The starting design is a 71-residue minibinder that sits with one strand and one helix against an alpha/beta hydrolase from Vibrio anguillarum.

Target sequence: MSKDIVYKTIDGQDLKLNVYFPKASSAERPPLLIWIHGGAWKRGSKEAIETDNRRLLDSVLDQGYALAAVDYRLSGQASFPQPVIDINDAINFLHQRSDEYHFDAKQVVLMGRSAGGHLAGLIGTLNAHRELGFPFEPKYQVAAVV

Starting design: SDFLRELRDNGEAIYRDPDGVRELRVERRRADGRPYYVATIRDRDGRIDPPAIIAARRHLPLARILFEANQ

The binder's fourth strand runs alongside a target strand. Binder Ile53 and the loop residue Ala55 form backbone hydrogen bonds with target Val145 and Ala143, while binder Ala52 and Ile54 rest on target Val146 and Ala144. From the binder's second helix, His59, Leu62, Ile65, Leu66 and Ala69 cover a largely nonpolar target surface that includes Leu33, Leu56, Tyr65 and Val109. Target Arg113 forms a salt bridge with binder Asp49 and a hydrogen bond with binder Asn70.

All structures and binding outcomes here are predictions, with no measured affinities behind them. Each mutant is made from the incumbent, the best design so far, and compared with it.

What does A63L do, at a binder helix position where alanine only grazes target Val146?

Prediction: Binding is predicted to be stronger, and the mutant becomes the incumbent. Leu63 also just grazes target Val146, and binder Leu62 loses its packing there, so the contacts do not explain the gain.

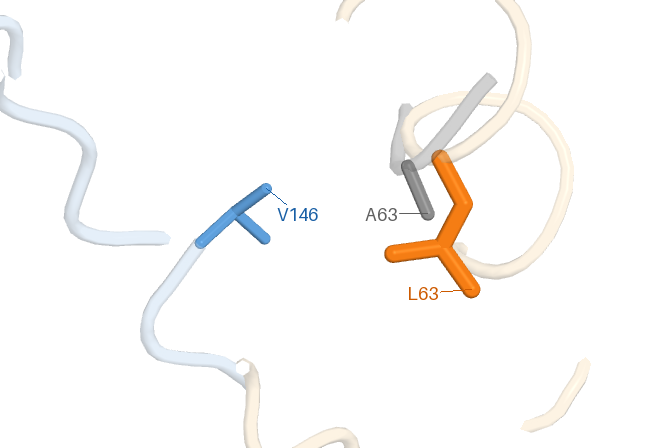
A63L beside target Val146, with the old side chain gray, the new one orange and target residues blue. Each close-up shows one of several predicted models, with close polar atoms joined by dashes; the description keeps to bonds found in a majority of the models.

What happens with A56L/P61H, given that binder Ala56, in a loop, brushes target Ala143 and binder Pro61, in the second helix, rests on target Gln63?

Prediction: Predicted binding is far weaker, and the incumbent stays. No reliable bound arrangement emerges. Either larger side chain might disturb the fit, but their effects cannot be separated.

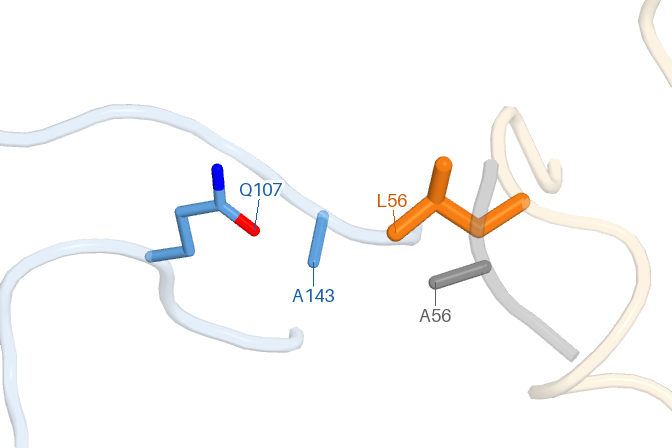
The A56L substitution with target Gln107 and Ala143.

How does I54E fare, replacing a binder strand residue that lies against target Ala144 and Val146?

Prediction: The mutant is set aside with much weaker predicted binding. It cannot be placed on the target with any certainty. A likely reason is the cost of burying a charged carboxylate against nonpolar side chains.

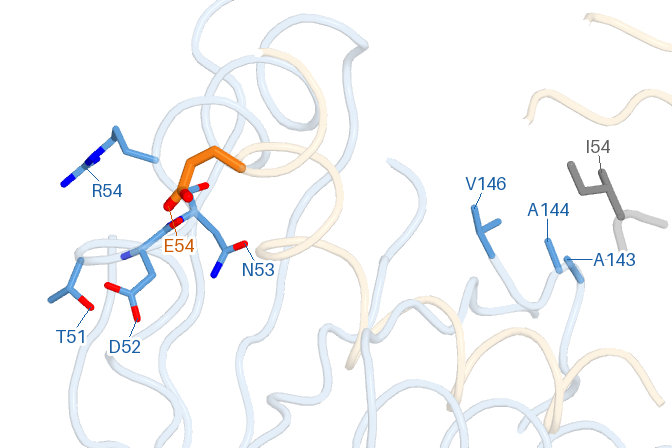
I54E laid onto the earlier design's pose, with target residues including Ala143, Ala144 and Val146.

What if the same binder Ile54, with its contacts to target Ala144 and Val146, becomes aromatic through I54Y?

Prediction: Predicted binding is again far weaker, so Ile54 remains. This mutant also lacks a dependable pose. Taken with the glutamate result, it suggests that the site favors a compact, nonpolar, beta-branched side chain, a kind well suited to strands.

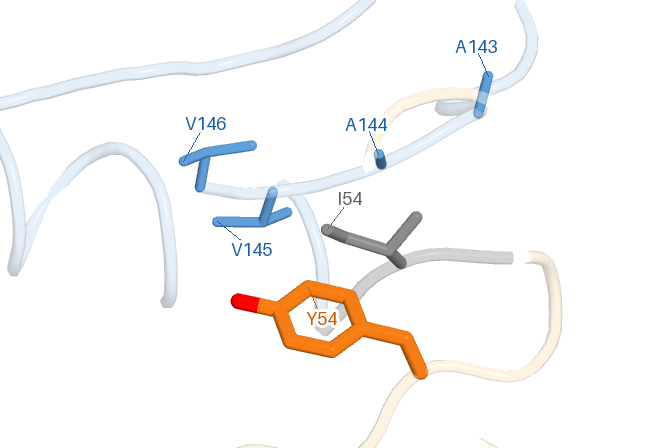
I54Y with the target stretch from Ala143 to Val146.

Binder Leu62 nestles against target Leu33, Tyr65 and Val109. What comes of L62M?

Prediction: Although the substitution is conservative, computed binding is much weaker and leucine is kept. The binder's position on the target becomes uncertain. Methionine is longer and more flexible, and may fill this hydrophobic patch less snugly than branched leucine.

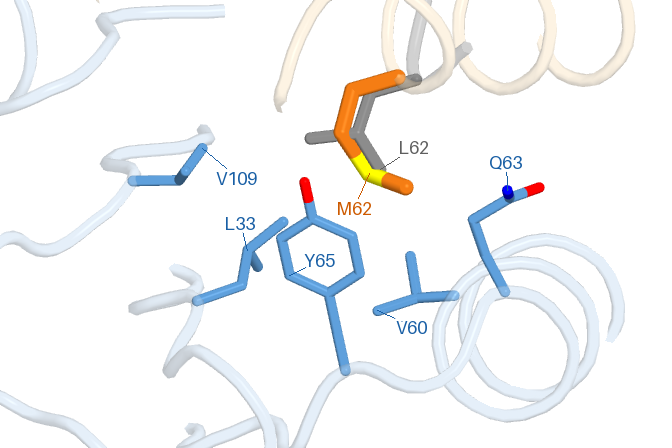
L62M among target Leu33, Val60, Gln63, Tyr65 and Val109.

What follows from D49K, which reverses the charge of the binder loop residue salt-bridged to target Arg113?

Prediction: Predicted binding is stronger, and D49K joins A63L in the incumbent. Lys49 has no lasting target contact, while binder Ile65 gains packing against target Val60. The salt bridge appears dispensable, and releasing it may let the helix settle differently.

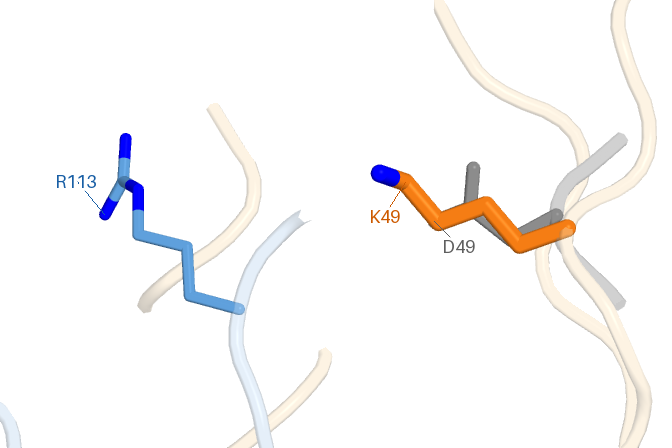
D49K shown with target Arg113.

Binder Arg58, early in the second helix, leans on target Pro31. How does R58T compare?

Prediction: Far weaker binding is predicted, and arginine stays. Thr58 makes only glancing contact with target Tyr65. Threonine is probably too short to reach target Pro31, and it is also less favorable in a helix.

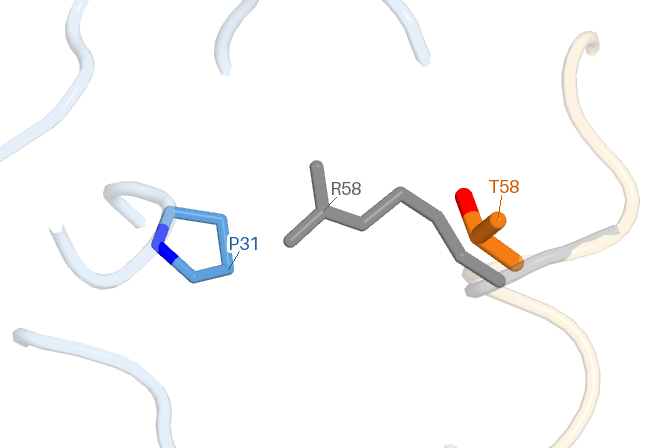
R58T shown with target Pro31.

What is the effect of I65T, where the binder's helical isoleucine meets target Ser59, Val60 and Gln63?

Prediction: The incumbent holds, as predicted binding is much weaker. Thr65 still touches target Ser59 and Gln63 and adds a hydrogen bond to the latter, but loses Val60. Binder Leu62 trades target Leu33 and Val109 for Gln63, and binder Leu66 picks up target Met111. The new contacts apparently cannot repay the lost hydrophobic packing.

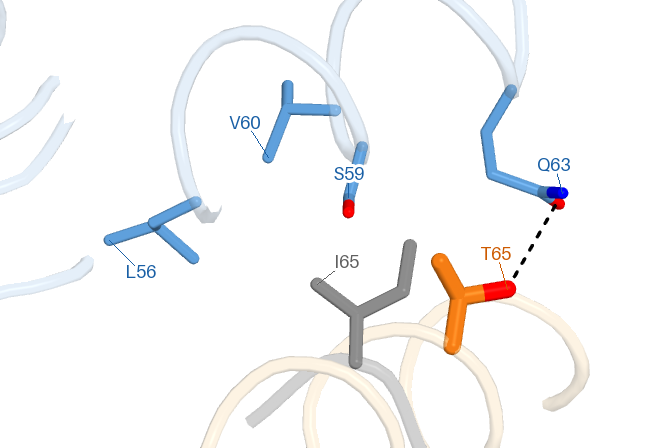
I65T with target Leu56, Ser59, Val60 and Gln63.

Binder Ala55 touches target Ala143 and bonds to its backbone, while binder Glu68, in the second helix, has no regular target partner. What does A55K/E68D bring?

Prediction: This mutant has stronger predicted binding, and both substitutions are carried forward. Lys55 keeps alanine's contacts, and Asp68 lightly touches target Arg55. Binder His59 gains packing on target Ala144, while binder Ile65 loses target Val60. Attraction between the aspartate and arginine could contribute, but neither substitution can be credited alone.

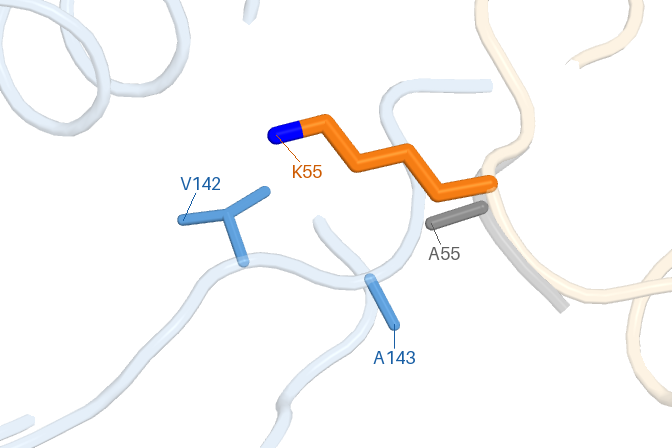
The A55K substitution beside target Val142 and Ala143.

How does the design respond to A52L, enlarging a binder strand residue that sits on target Val146?

Prediction: Modelled binding is far weaker, so alanine is retained. Leu52 still sits on target Val146, and the contacts offer no clear explanation. There may be room for only a small side chain.

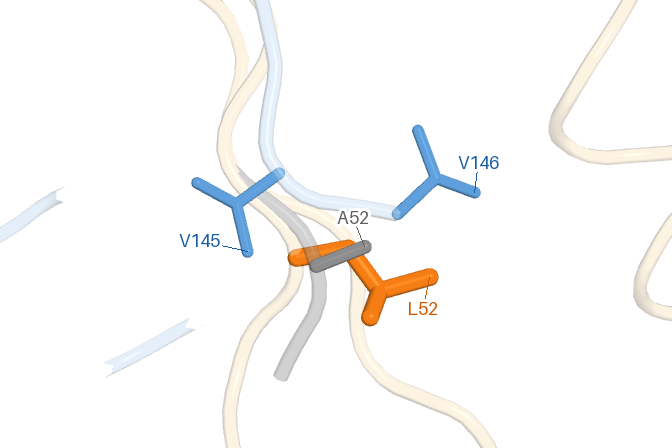
A52L beside target Val145 and Val146.

What about K55H, at the binder loop position that holds target Ala143 through packing and a backbone hydrogen bond?

Prediction: Predicted binding is about the same, and the incumbent keeps Lys55. Histidine preserves both interactions, which suggests that the backbone matters more here than the particular side chain.

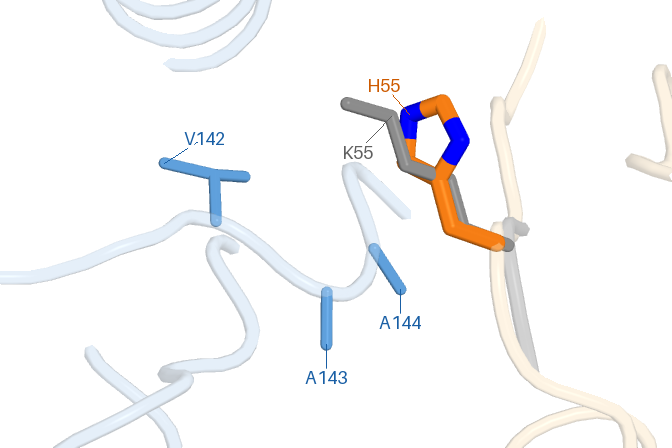
K55H with target Val142, Ala143 and Ala144.

And if binder Lys55, still packed against target Ala143 and bonded to its backbone, undergoes K55P?

Prediction: Binding comes out much weaker in the model, and lysine stays. No trustworthy pose is found. Unlike alanine, lysine and histidine, proline lacks a backbone NH and tightly restricts the chain's shape, either of which could disrupt pairing with the target.

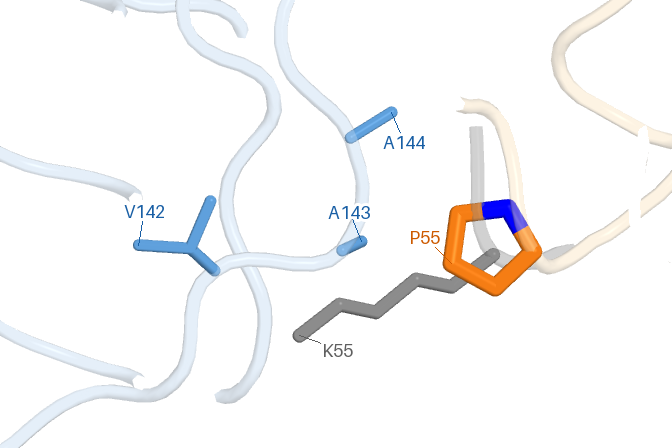
K55P with target Val142, Ala143 and Ala144.

Binder Arg8 lies in the first helix and makes no sustained contact with the target. What does R8D do?

Prediction: Predicted binding is essentially unchanged, and the substitution is not adopted. Asp8 finds no target partner either, so the position is probably too remote for its charge to matter.

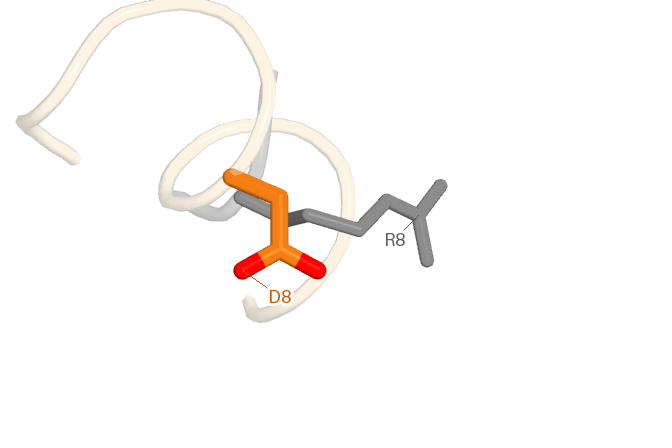
R8D, with no target residue near enough to be drawn.

Where does D68S lead, removing a binder carboxylate that skims target Arg55?

Prediction: There is little change in predicted binding, and Asp68 remains. Ser68 has no persistent target contact. Binder Ile65 regains target Val60, while binder His59 and Ala69 lose target Ala144 and Leu56, respectively. The charge at binder position 68 seems to add little.

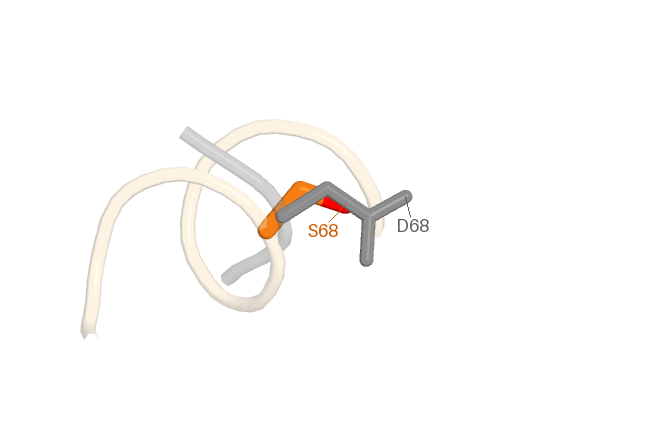
D68S, with no target residue within drawing distance.

In the binder's second helix, Leu63 grazes target Val146 and Leu66 presses against it. What results from L63A/L66V?

Prediction: Stronger binding is predicted, making this mutant the incumbent. The restored Ala63 has no steady partner, Val66 meets both target Met111 and Val146, and binder His59 loses target Ala144. Valine may fit this nonpolar patch more closely. Since leucine at binder position 63 helped earlier, L66V is a plausible source of the gain, but it is not tested alone and the two positions may interact.

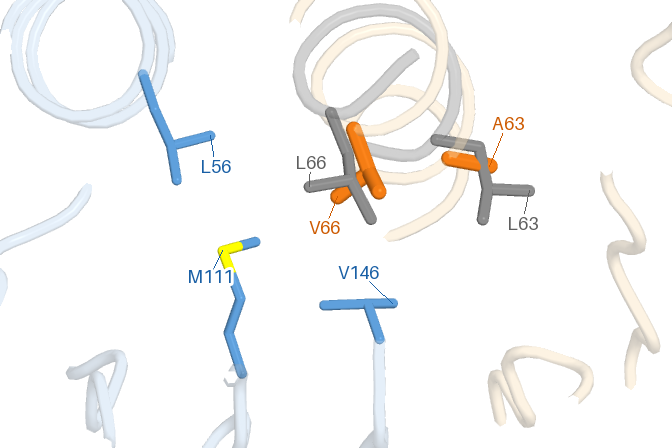
L63A/L66V with target Leu56, Met111 and Val146.

Binder Ile53 pairs its backbone with target Val145, and binder Arg58 now only brushes target Pro31 and Tyr65. How does I53M/R58Y turn out?

Prediction: Predicted binding is weaker, and neither substitution is kept. Met53 preserves the backbone pairing, Tyr58 rests on target Pro31, and binder Lys55 gains a hydrogen bond to the backbone of target Val142. These contacts do not account for the decline, which might reflect the loss of either a strand-favoring isoleucine or a helix-favoring arginine.

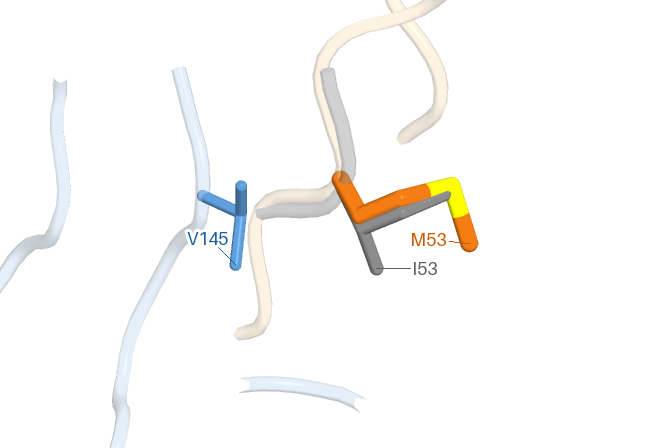
The I53M substitution beside target Val145.

The best design overall is D49K/A55K/L66V/E68D, with binder position 63 back at its original alanine. Its predicted binding is far stronger than that of the starting design, and its interface is modelled with confidence.

Final design: SDFLRELRDNGEAIYRDPDGVRELRVERRRADGRPYYVATIRDRDGRIKPPAIIKARRHLPLARIVFDANQ

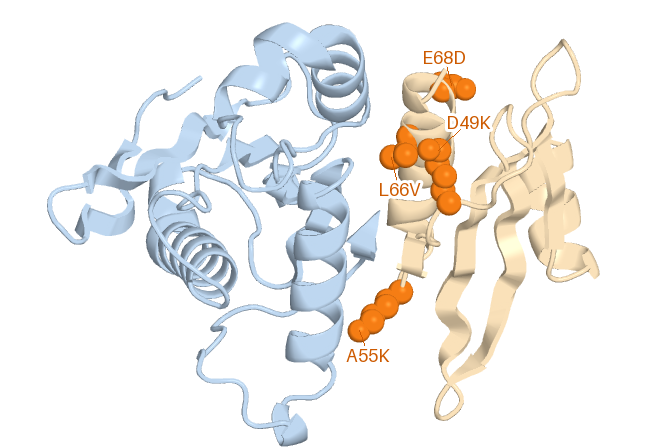
The whole final complex, with the target pale blue, the binder pale orange and the side chains that differ from the start as orange spheres.

What does this target want from a binder?

The predictions favor a paired strand beside a closely fitting, mostly hydrophobic helix. Binder positions 53 and 55 supply backbone hydrogen bonds to target Val145 and Ala143, with lysine or histidine serving about equally at 55. A small alanine at binder position 52 and a branched, nonpolar isoleucine at 54 suit target Val146 and Ala144.

Along the helix, the predictions favor binder Leu62 against target Leu33, Tyr65, Val109 and Val146, and binder Ile65 against target Ser59 and Gln63. Binder Val66, in combination with Ala63, suits target Met111 and Val146. Binder His59 hydrogen-bonds to target Tyr65 and binder Ala69 touches target Leu56, though no alternatives are tried at either position.

The predictions disfavor proline at binder position 55, added bulk at 52, glutamate or tyrosine at 54, methionine at 62, and threonine in place of Arg58 or Ile65. They do not require the salt bridge to target Arg113, and they suggest that an added hydrogen bond is a poor trade for well-fitted nonpolar packing on this surface.